The target is an ADF-H domain-containing protein from Basidiomycota.

Target sequence: MSHTVDIPQELKDSLRKFRFARRSSGNAALVIKINKQKLLMEEVEQFDNITPEDLAEELPDSSPRYVVLSYELNHPDGRKSFPLVIINWAPPSCETGMLTLHASGFLDFQTTADVGKVVEIRDGAEGLTKEALDAHLLGK

Starting binder sequence: DEENDDEEDEYYKKKLKQIGKDFKDQLKEIYEELKSIEKEMKKAEEKGSGNVEELKEYMNNKKKLFKENIKAFLKYFEKFLEEYLEFKKSQ

The predicted pose of the binder on its target:
Amino acid sequence: MSHTVDIPQELKDSLRKFRFARRSSGNAALVIKINKQKLLMEEVEQFDNITPEDLAEELPDSSPRYVVLSYELNHPDGRKSFPLVIINWAPPSCETGMLTLHASGFLDFQTTADVGKVVEIRDGAEGLTKEALDAHLLGK
Amino acid sequence: DEENDDEEDEYYKKKLKQIGKDFKDQLKEIYEELKSIEKEMKKAEEKGSGNVEELKEYMNNKKKLFKENIKAFLKYFEKFLEEYLEFKKSQ
Repeated sequence: MSHTVDIPQELKDSLRKFRFARRSSGNAALVIKINKQKLLMEEVEQFDNITPEDLAEELPDSSPRYVVLSYELNHPDGRKSFPLVIINWAPPSCETGMLTLHASGFLDFQTTADVGKVVEIRDGAEGLTKEALDAHLLGK
Repeated sequence: DEENDDEEDEYYKKKLKQIGKDFKDQLKEIYEELKSIEKEMKKAEEKGSGNVEELKEYMNNKKKLFKENIKAFLKYFEKFLEEYLEFKKSQ
């Protein structure tokens, strides 16, 4: 059975390229939206160096997004890693129809991106911070 | 007094166990990453896809990061040992 929202091959290629990009410092993000008229997922923008707080300001207050984030995580023992995280961005002023469509496509998106860690952001920009991400990723 | 020393000994043992688990988890993550890269390189070579150089750079970056992380871990572990030895001397 076909999924309601298609993931085009171009986007699959972008996700794979993003996954295997060289990372040595900073955060990178790939932002994806659903095009309601075409019923497909589209890449909106890619950031090569962005803080969580600046990323939150770039995301819309009233539209949902899927974000793949390569996050520079500094561990208490001095190790550094770059885990991939999906930011499931769904702030409170989103239209119900768009939220329904966003929810319906999420599992297919997650499987396609091959990213296991998900951070749910429903309170808008204040929920997406370095402190929140560190807590999610280090606190288990 | 002897019970307080036993509780601090358990604290250091528990901390050492956690350090060991963290290192083991790091090795597991690297192993899974290397398997993923190997599969992707095979696909690129069989189909003639142009991602082999990018995958090699990705792998080299991961090796470099692992070396840096090992140095950081050894420094962290040495600090733990120094703290534990100072505790034992103070008993």

All structures and outcomes here are model predictions, and none has been tested by experiment.

Is predicted binding better after E40D+L55I+Y76F in the binder, or not?

Result: Not. It's worse, and the starting design remains the incumbent, the best so far. In that design, first-helix E40 forms a salt bridge with target R16 and lies against target F20. On the binder's second helix, L55 also meets target F20, and Y76 meets target D77. The mutant cannot be placed reliably on the target. A shorter acid or a differently branched side chain may fit poorly around target F20, but no single replacement can be blamed.

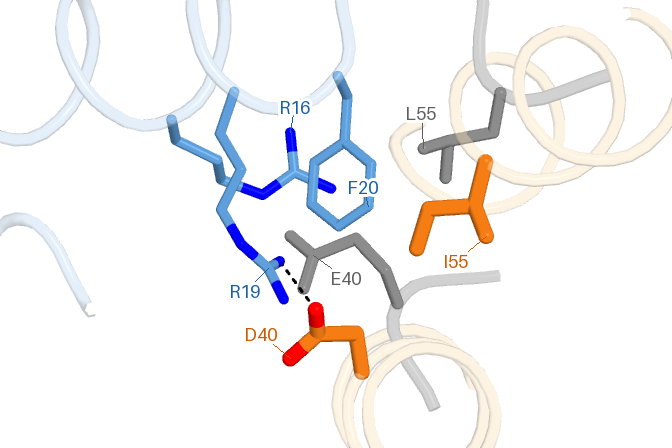
E40D and L55I near target R16, R19 and F20, with old side chains gray, new ones orange and target residues blue. Throughout, dashed lines are the polar contacts of just the one model drawn; some don't hold up in repeat predictions, and the text doesn't count them.

How would binding shift if the binder took on Y58V+N61E?

Result: It is predicted to strengthen, and this mutant becomes the incumbent. Both positions are on the second helix. Y58 lay against target F20 and A21, whereas the smaller valine meets target R22. E61 keeps the asparagine's contact with target R22 and its hydrogen bond to the target R23 backbone, adding a salt bridge to the former and packing with the latter. Elsewhere, binder E29 pairs with target R79, and binder L65 leaves target K80. An acid suits this arginine-rich loop, though the valine may share the credit.

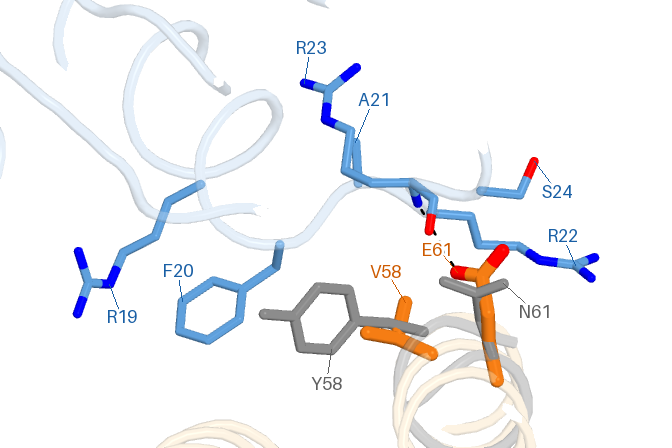
N61E and Y58V beside target residues R19 through S24.

By your best estimate, does L65Y strengthen, weaken or preserve binding?

Result: Weakens it greatly, by this estimate. In the incumbent, L65 on the second helix rests against target F82, a pairing of two hydrophobic side chains. With tyrosine there, no dependable bound arrangement emerges. As this is the only replacement, the position is clearly sensitive, perhaps because a larger ring with a polar tip cannot fit where leucine does.

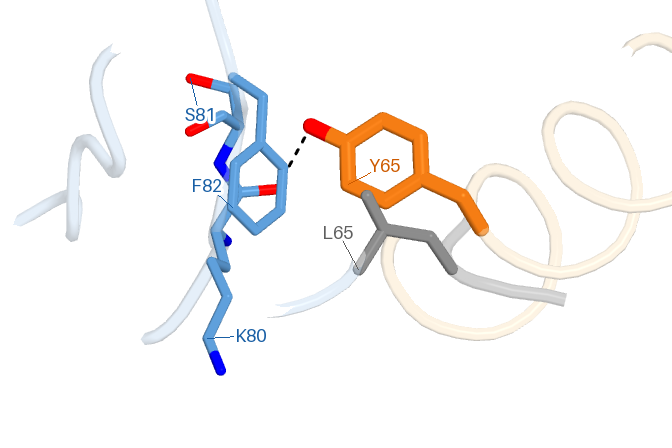
L65Y with target K80, S81 and F82.

How would you characterise the binding outcome of E61D+L65Y?

Result: Severely impaired binding is predicted, and the complex is again uncertain. Aspartate keeps the charge that binder E61 offers target R22, but with less reach. Since L65Y is already very damaging alone, this mutant says little about whether the shorter acid would serve.

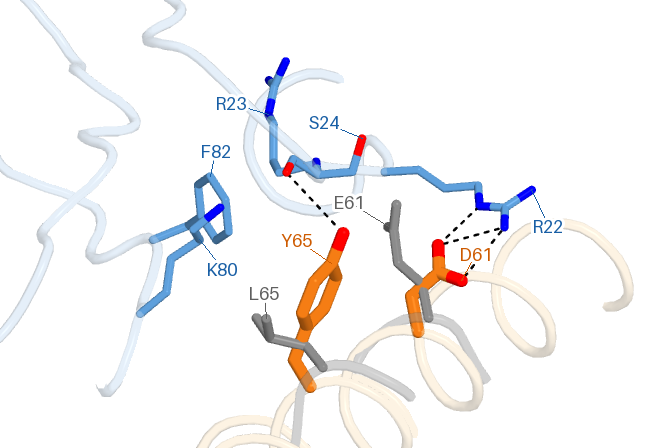
E61D and L65Y with target R22, R23, S24, K80 and F82.

Assume E57K+L65D were introduced. Is binding predicted to drop?

Result: Yes, it is predicted to drop steeply, leaving no trustworthy picture of the complex. Binder E57, on the second helix, only grazes target R22, but lysine would bring a like charge toward that arginine. Aspartate at binder position 65 replaces the hydrophobic partner of target F82 with a charged group. Either could be costly.

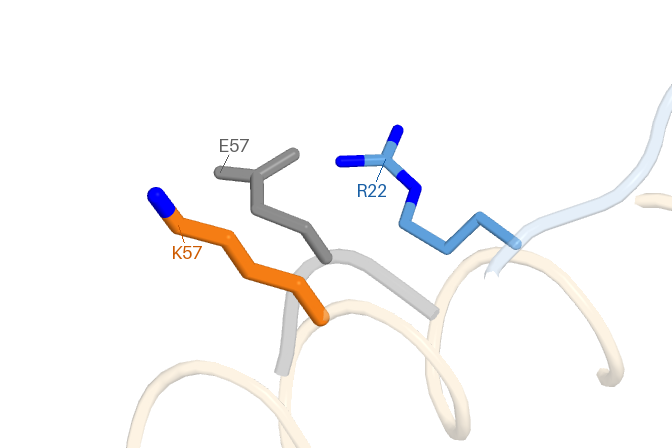
E57K next to target R22.

Does F73L weaken the modelled interaction between binder and target?

Result: No, the interaction is predicted to tighten, and F73L is carried forward. The second-helix phenylalanine only brushed target D77, while leucine settles against both target D77 and R79. Binder D22 now lies along target R79 and forms a salt bridge with it, as binder E29 loses its own. Binder L65 also regains target K80. The smaller, more flexible side chain seems to let the surrounding surfaces fit more closely.

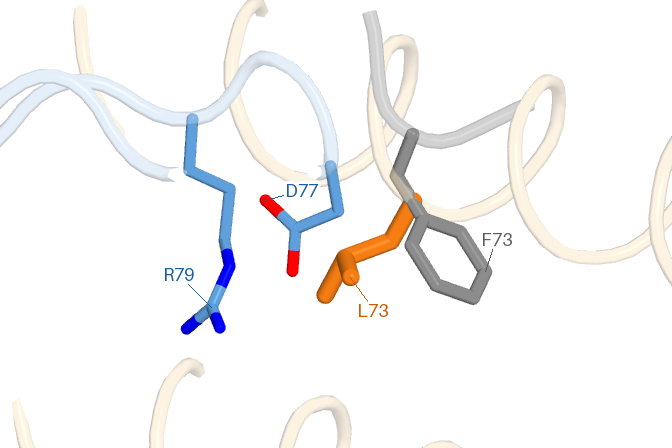
F73L with target D77 and R79.

Is predicted binding better after E82K, or not?

Result: Not better; it is about the same, so the incumbent stays. Binder position 82, late in the second helix, has no lasting contact with the target as either glutamate or lysine. That probably explains why even a charge reversal passes unnoticed.

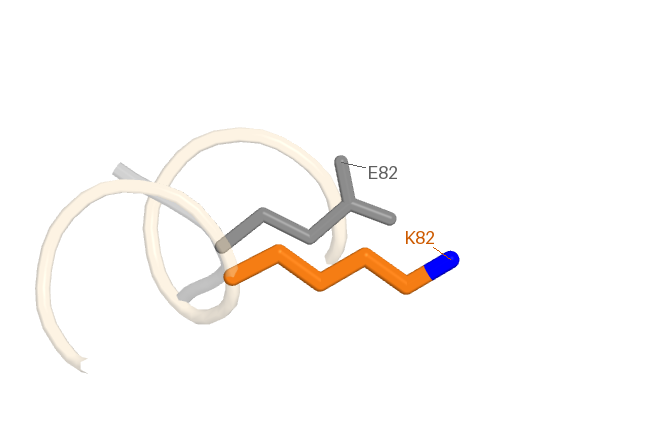
E82K, with no target residue close enough to be drawn.

How would binding shift if the binder took on E61F?

Result: It would likely weaken a great deal. Phenylalanine lies against target R22, R23 and S24, but cannot make the glutamate's salt bridge to target R22 or its hydrogen bond to the target R23 backbone. Packing is also lost between binder D22 and target R79, and between binder L65 and target K80. Broader contact with this loop apparently does not make up for losing a polar partner.

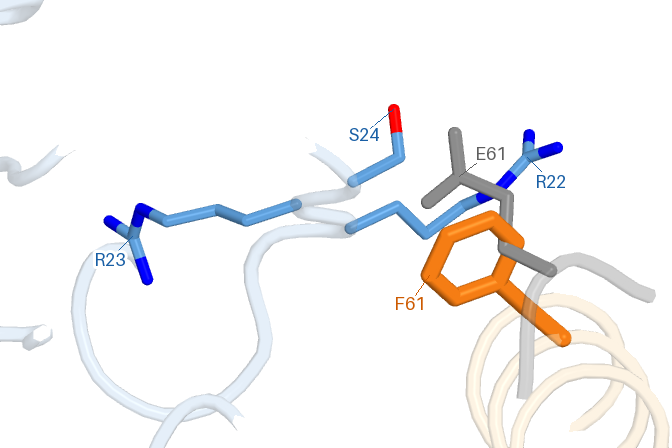
E61F beside target R22, R23 and S24.

What is your best estimate: does Q26D+N51E+F80I strengthen, weaken or preserve binding?

Result: Strengthens, by this estimate, and all three replacements join the incumbent. On the first helix, Q26 simply lay against target R79, whereas D26 forms a salt bridge with it. On the second, N51 had no stable contact, but E51 pairs with target R16, while binder E40 stops packing against that arginine. Binder position 80 stays out of contact before and after. The new charge pairs are the likeliest explanation, though neither is tested alone.

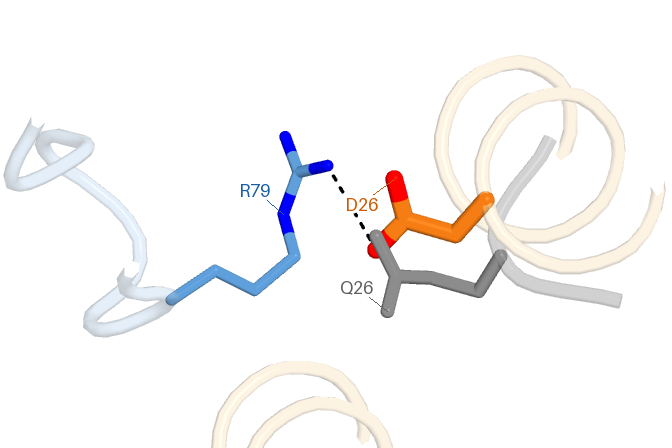
Q26D with target R79.

How would you characterise the binding outcome of I37M+E61D+N69K?

Result: Heavily impaired binding is expected, and the mutant finds no convincing position on the target. In the incumbent, first-helix I37 touches target F20, and E61 pairs with target R22. Second-helix N69 lies against target R79 and hydrogen-bonds to the target K80 backbone. Lysine would put a positive charge beside those two basic residues, a plausible problem, but the longer methionine and shorter acid may also contribute.

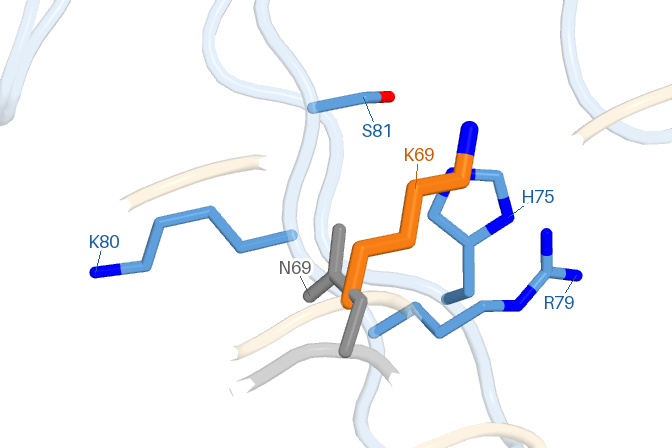
N69K superimposed on the earlier design's pose, with target H75, R79, K80 and S81.

Suppose E57L+Y76F were introduced. Is binding predicted to drop?

Result: No, it is predicted to stay level, and the incumbent is kept. Binder E57 by now forms a salt bridge with target R22; leucine gives this up but keeps the contact. Binder F76 rests against target D77 just as the tyrosine did. Neither that bridge nor the hydroxyl looks essential, which suggests that the earlier loss with E40D+L55I+Y76F came from the other two replacements.

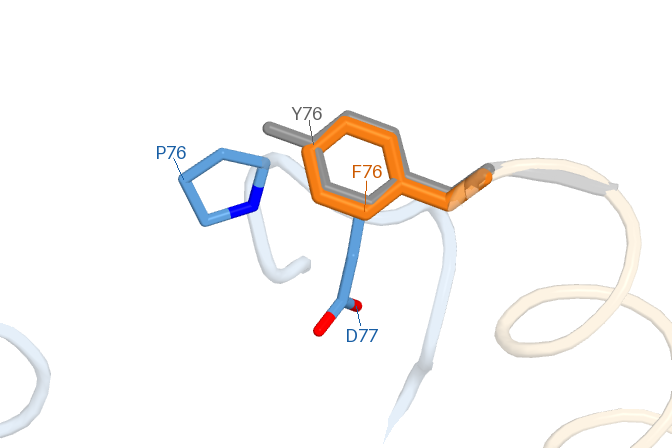
Y76F with target P76 and D77.

Does D22E+L55R+L65Y weaken the modelled interaction?

Result: Yes, the predicted interaction is far weaker, and the binder's placement becomes doubtful. First-helix D22 pairs with target R79, and glutamate would keep that charge on a longer arm. L55R puts a charge where leucine met target F20, while L65Y alters the contact with target K80 and F82. The tyrosine could account for the loss by itself, so the other two cannot be judged.

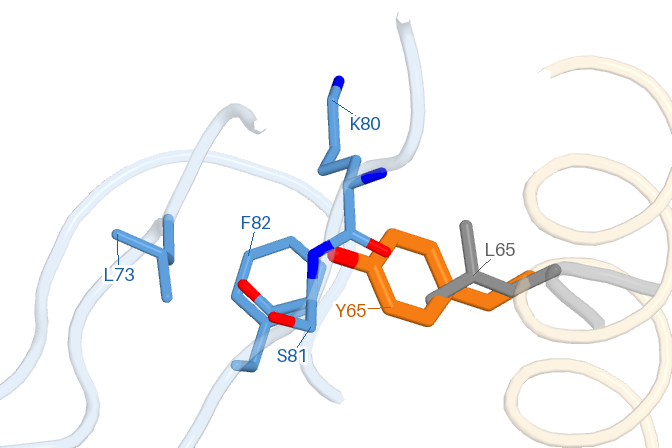
L65Y overlaid on the earlier design's pose, with target L73, K80, S81 and F82.

Is predicted binding better after E54Y, or not?

Result: Not better; it is essentially unchanged, and the replacement is left out. Binder E54, on the second helix, has no persistent partner on the target. Tyrosine reaches target R22, lying against it and hydrogen-bonding to its backbone. The contacts do not explain why this brings no gain.

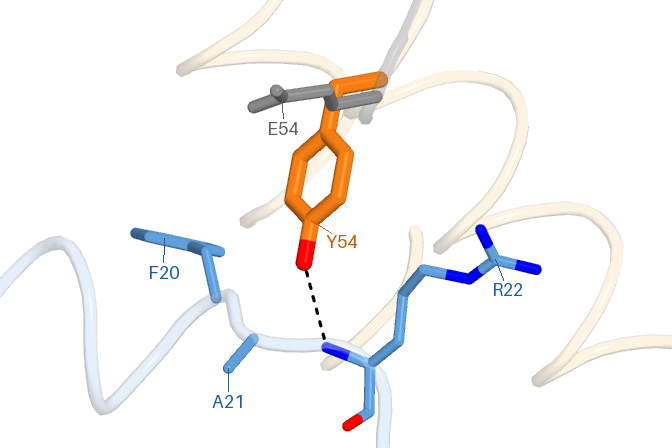
E54Y near target F20, A21 and R22.

How would binding shift if the binder took on L73R?

Result: It would likely weaken sharply. Leucine fitted against target D77 and R79. Arginine gains a salt bridge with the aspartate, but it also sets its positive charge next to target R79, and binder D22 loses both its packing and its salt bridge with that residue. The new pair seems to cost more than it earns. Of the phenylalanine, leucine and arginine seen here, the compact, uncharged leucine fares best.

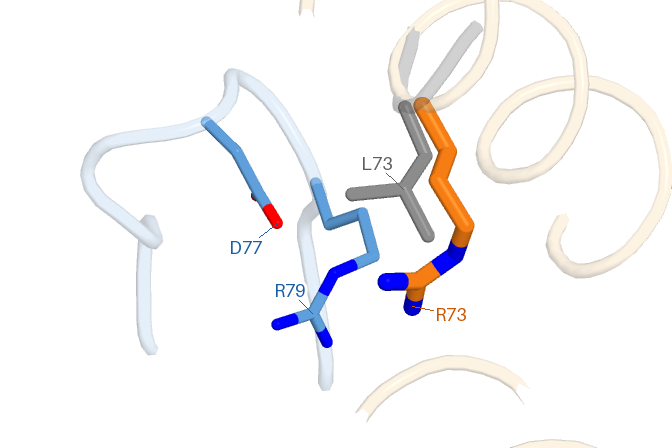
L73R between target D77 and R79.

By your best estimate, does D22Q+L65K strengthen, weaken or preserve binding?

Result: Weakens it markedly, by this estimate, with no credible bound arrangement. Glutamine removes the charge that binder D22 presents to target R79, although it would also end a like-charge encounter with target D77. Lysine at binder position 65 brings a positive charge toward target K80 and takes leucine away from target F82. The effects cannot be separated, but every mutant that replaces this leucine has fared badly.

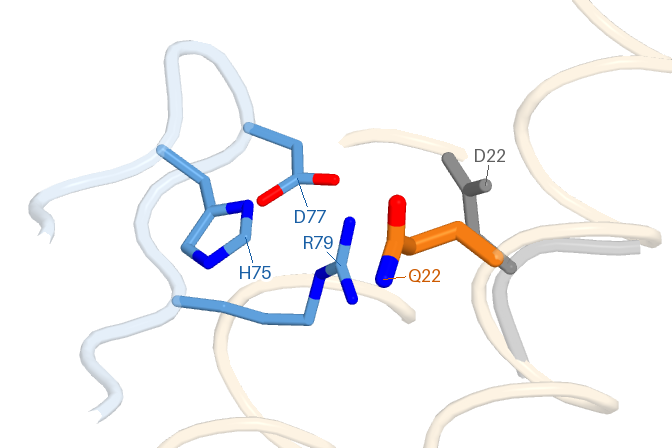
D22Q laid onto the earlier design's pose, with target H75, D77 and R79.

How would you characterise the binding outcome of D22N+E40Q+E61Y?

Result: Strongly impaired binding is predicted, even though all three positions still touch the target. Binder N22 hydrogen-bonds to target D77 and lies against target R79. Binder Q40 hydrogen-bonds to target R16 and stays against target F20. Binder Y61 meets target R22 and R23, hydrogen-bonding to the latter's backbone. Each has given up a salt bridge to an arginine, so neutral contacts appear to be poor substitutes, at least taken together.

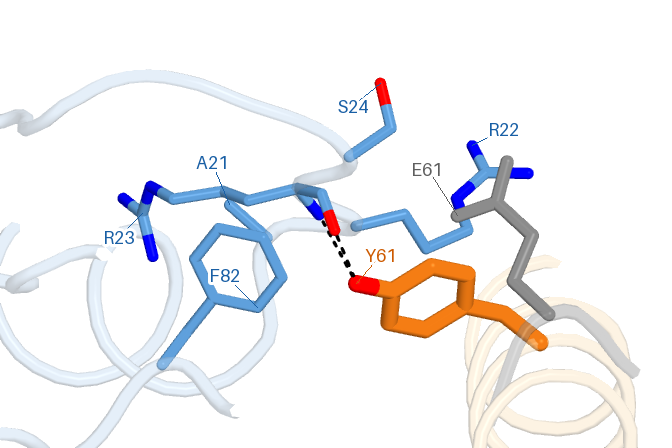
E61Y with target A21, R22, R23, S24 and F82.

Assume S36A+G50P+K89L were introduced. Is binding predicted to drop?

Result: No, it is predicted to hold steady, and the incumbent stands. Binder position 36, on the first helix, only skims target F20 as either serine or alanine. Position 50 in the binder's connecting loop and position 89 at the end of its second helix have no regular contact before or after. These replacements probably lie too far to the margins to matter.

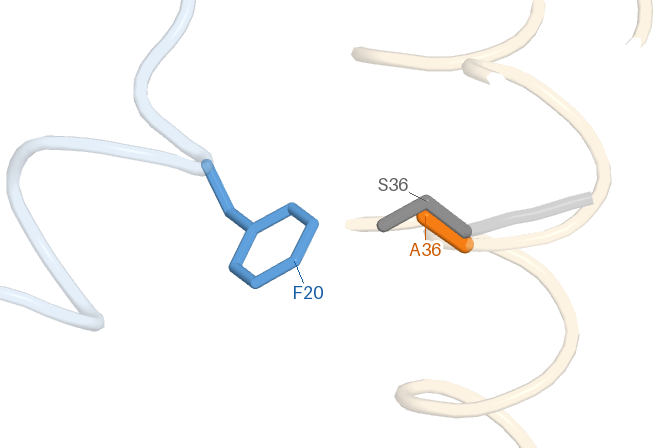
S36A near target F20.

Does K15E weaken the modelled interaction?

Result: No, the predicted interaction is essentially unaffected, and K15E is not adopted. Neither lysine nor glutamate at this first-helix position engages the target. Extra negative charge seems to do little unless it can reach a partner.

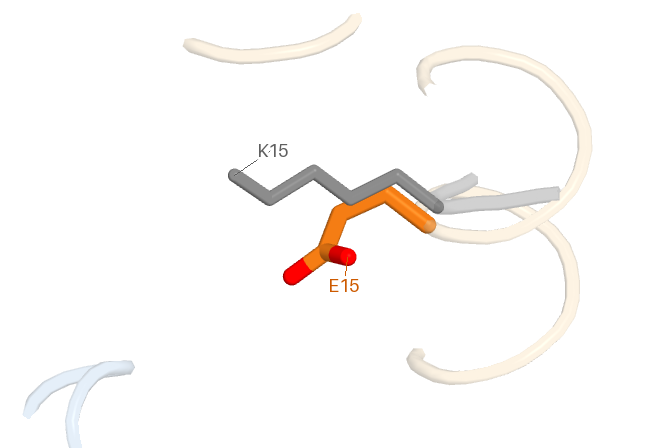
K15E, with no target residue near enough to be shown.

The best design overall carries Q26D+N51E+Y58V+N61E+F73L+F80I. It is predicted to bind far better than the start, with a confidently modelled interface.

Final binder sequence: DEENDDEEDEYYKKKLKQIGKDFKDDLKEIYEELKSIEKEMKKAEEKGSGEVEELKEVMNEKKKLFKENIKALLKYFEKILEEYLEFKKSQ

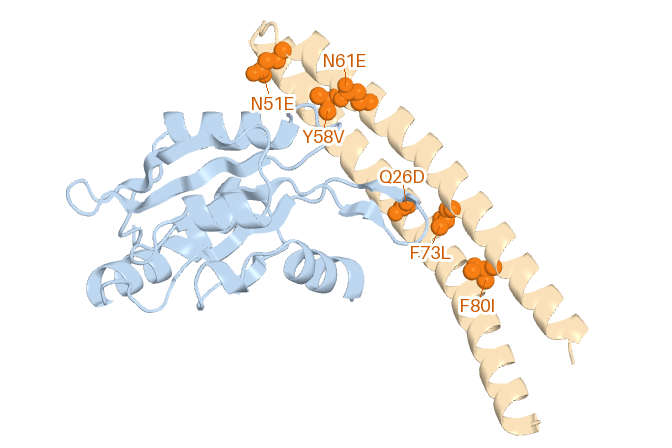
The whole final complex, with the target pale blue, the binder pale orange and side chains that differ from the start as orange spheres.

The predictions favor acidic side chains placed within reach of the target's arginines: binder D22 and D26 for target R79, binder E40 and E51 for target R16, and binder E61 for target R22. Binder E57 also pairs with target R22, but appears dispensable.

Among these charges, the predictions favor modestly sized hydrophobic residues. Binder L65 against target K80 and F82, and binder L73 against target D77 and R79, have the clearest support. Binder I37 and L55 cover target F20, and binder V58 meets target R22, though none is tested alone. The interface is completed by binder N69 bonding to the target K80 backbone, binder A72 against target G78, and an aromatic ring at binder position 76 against target D77.

The predictions argue against a ring at binder position 61, tyrosine at 65 and arginine at 73. With less certainty, they also discourage a charge at 65, lysine at 69, and neutralising several of the paired acids at once. Replacements that stay away from the target offer little, and an added contact is no guarantee of better predicted binding, especially when it displaces an existing charge pair.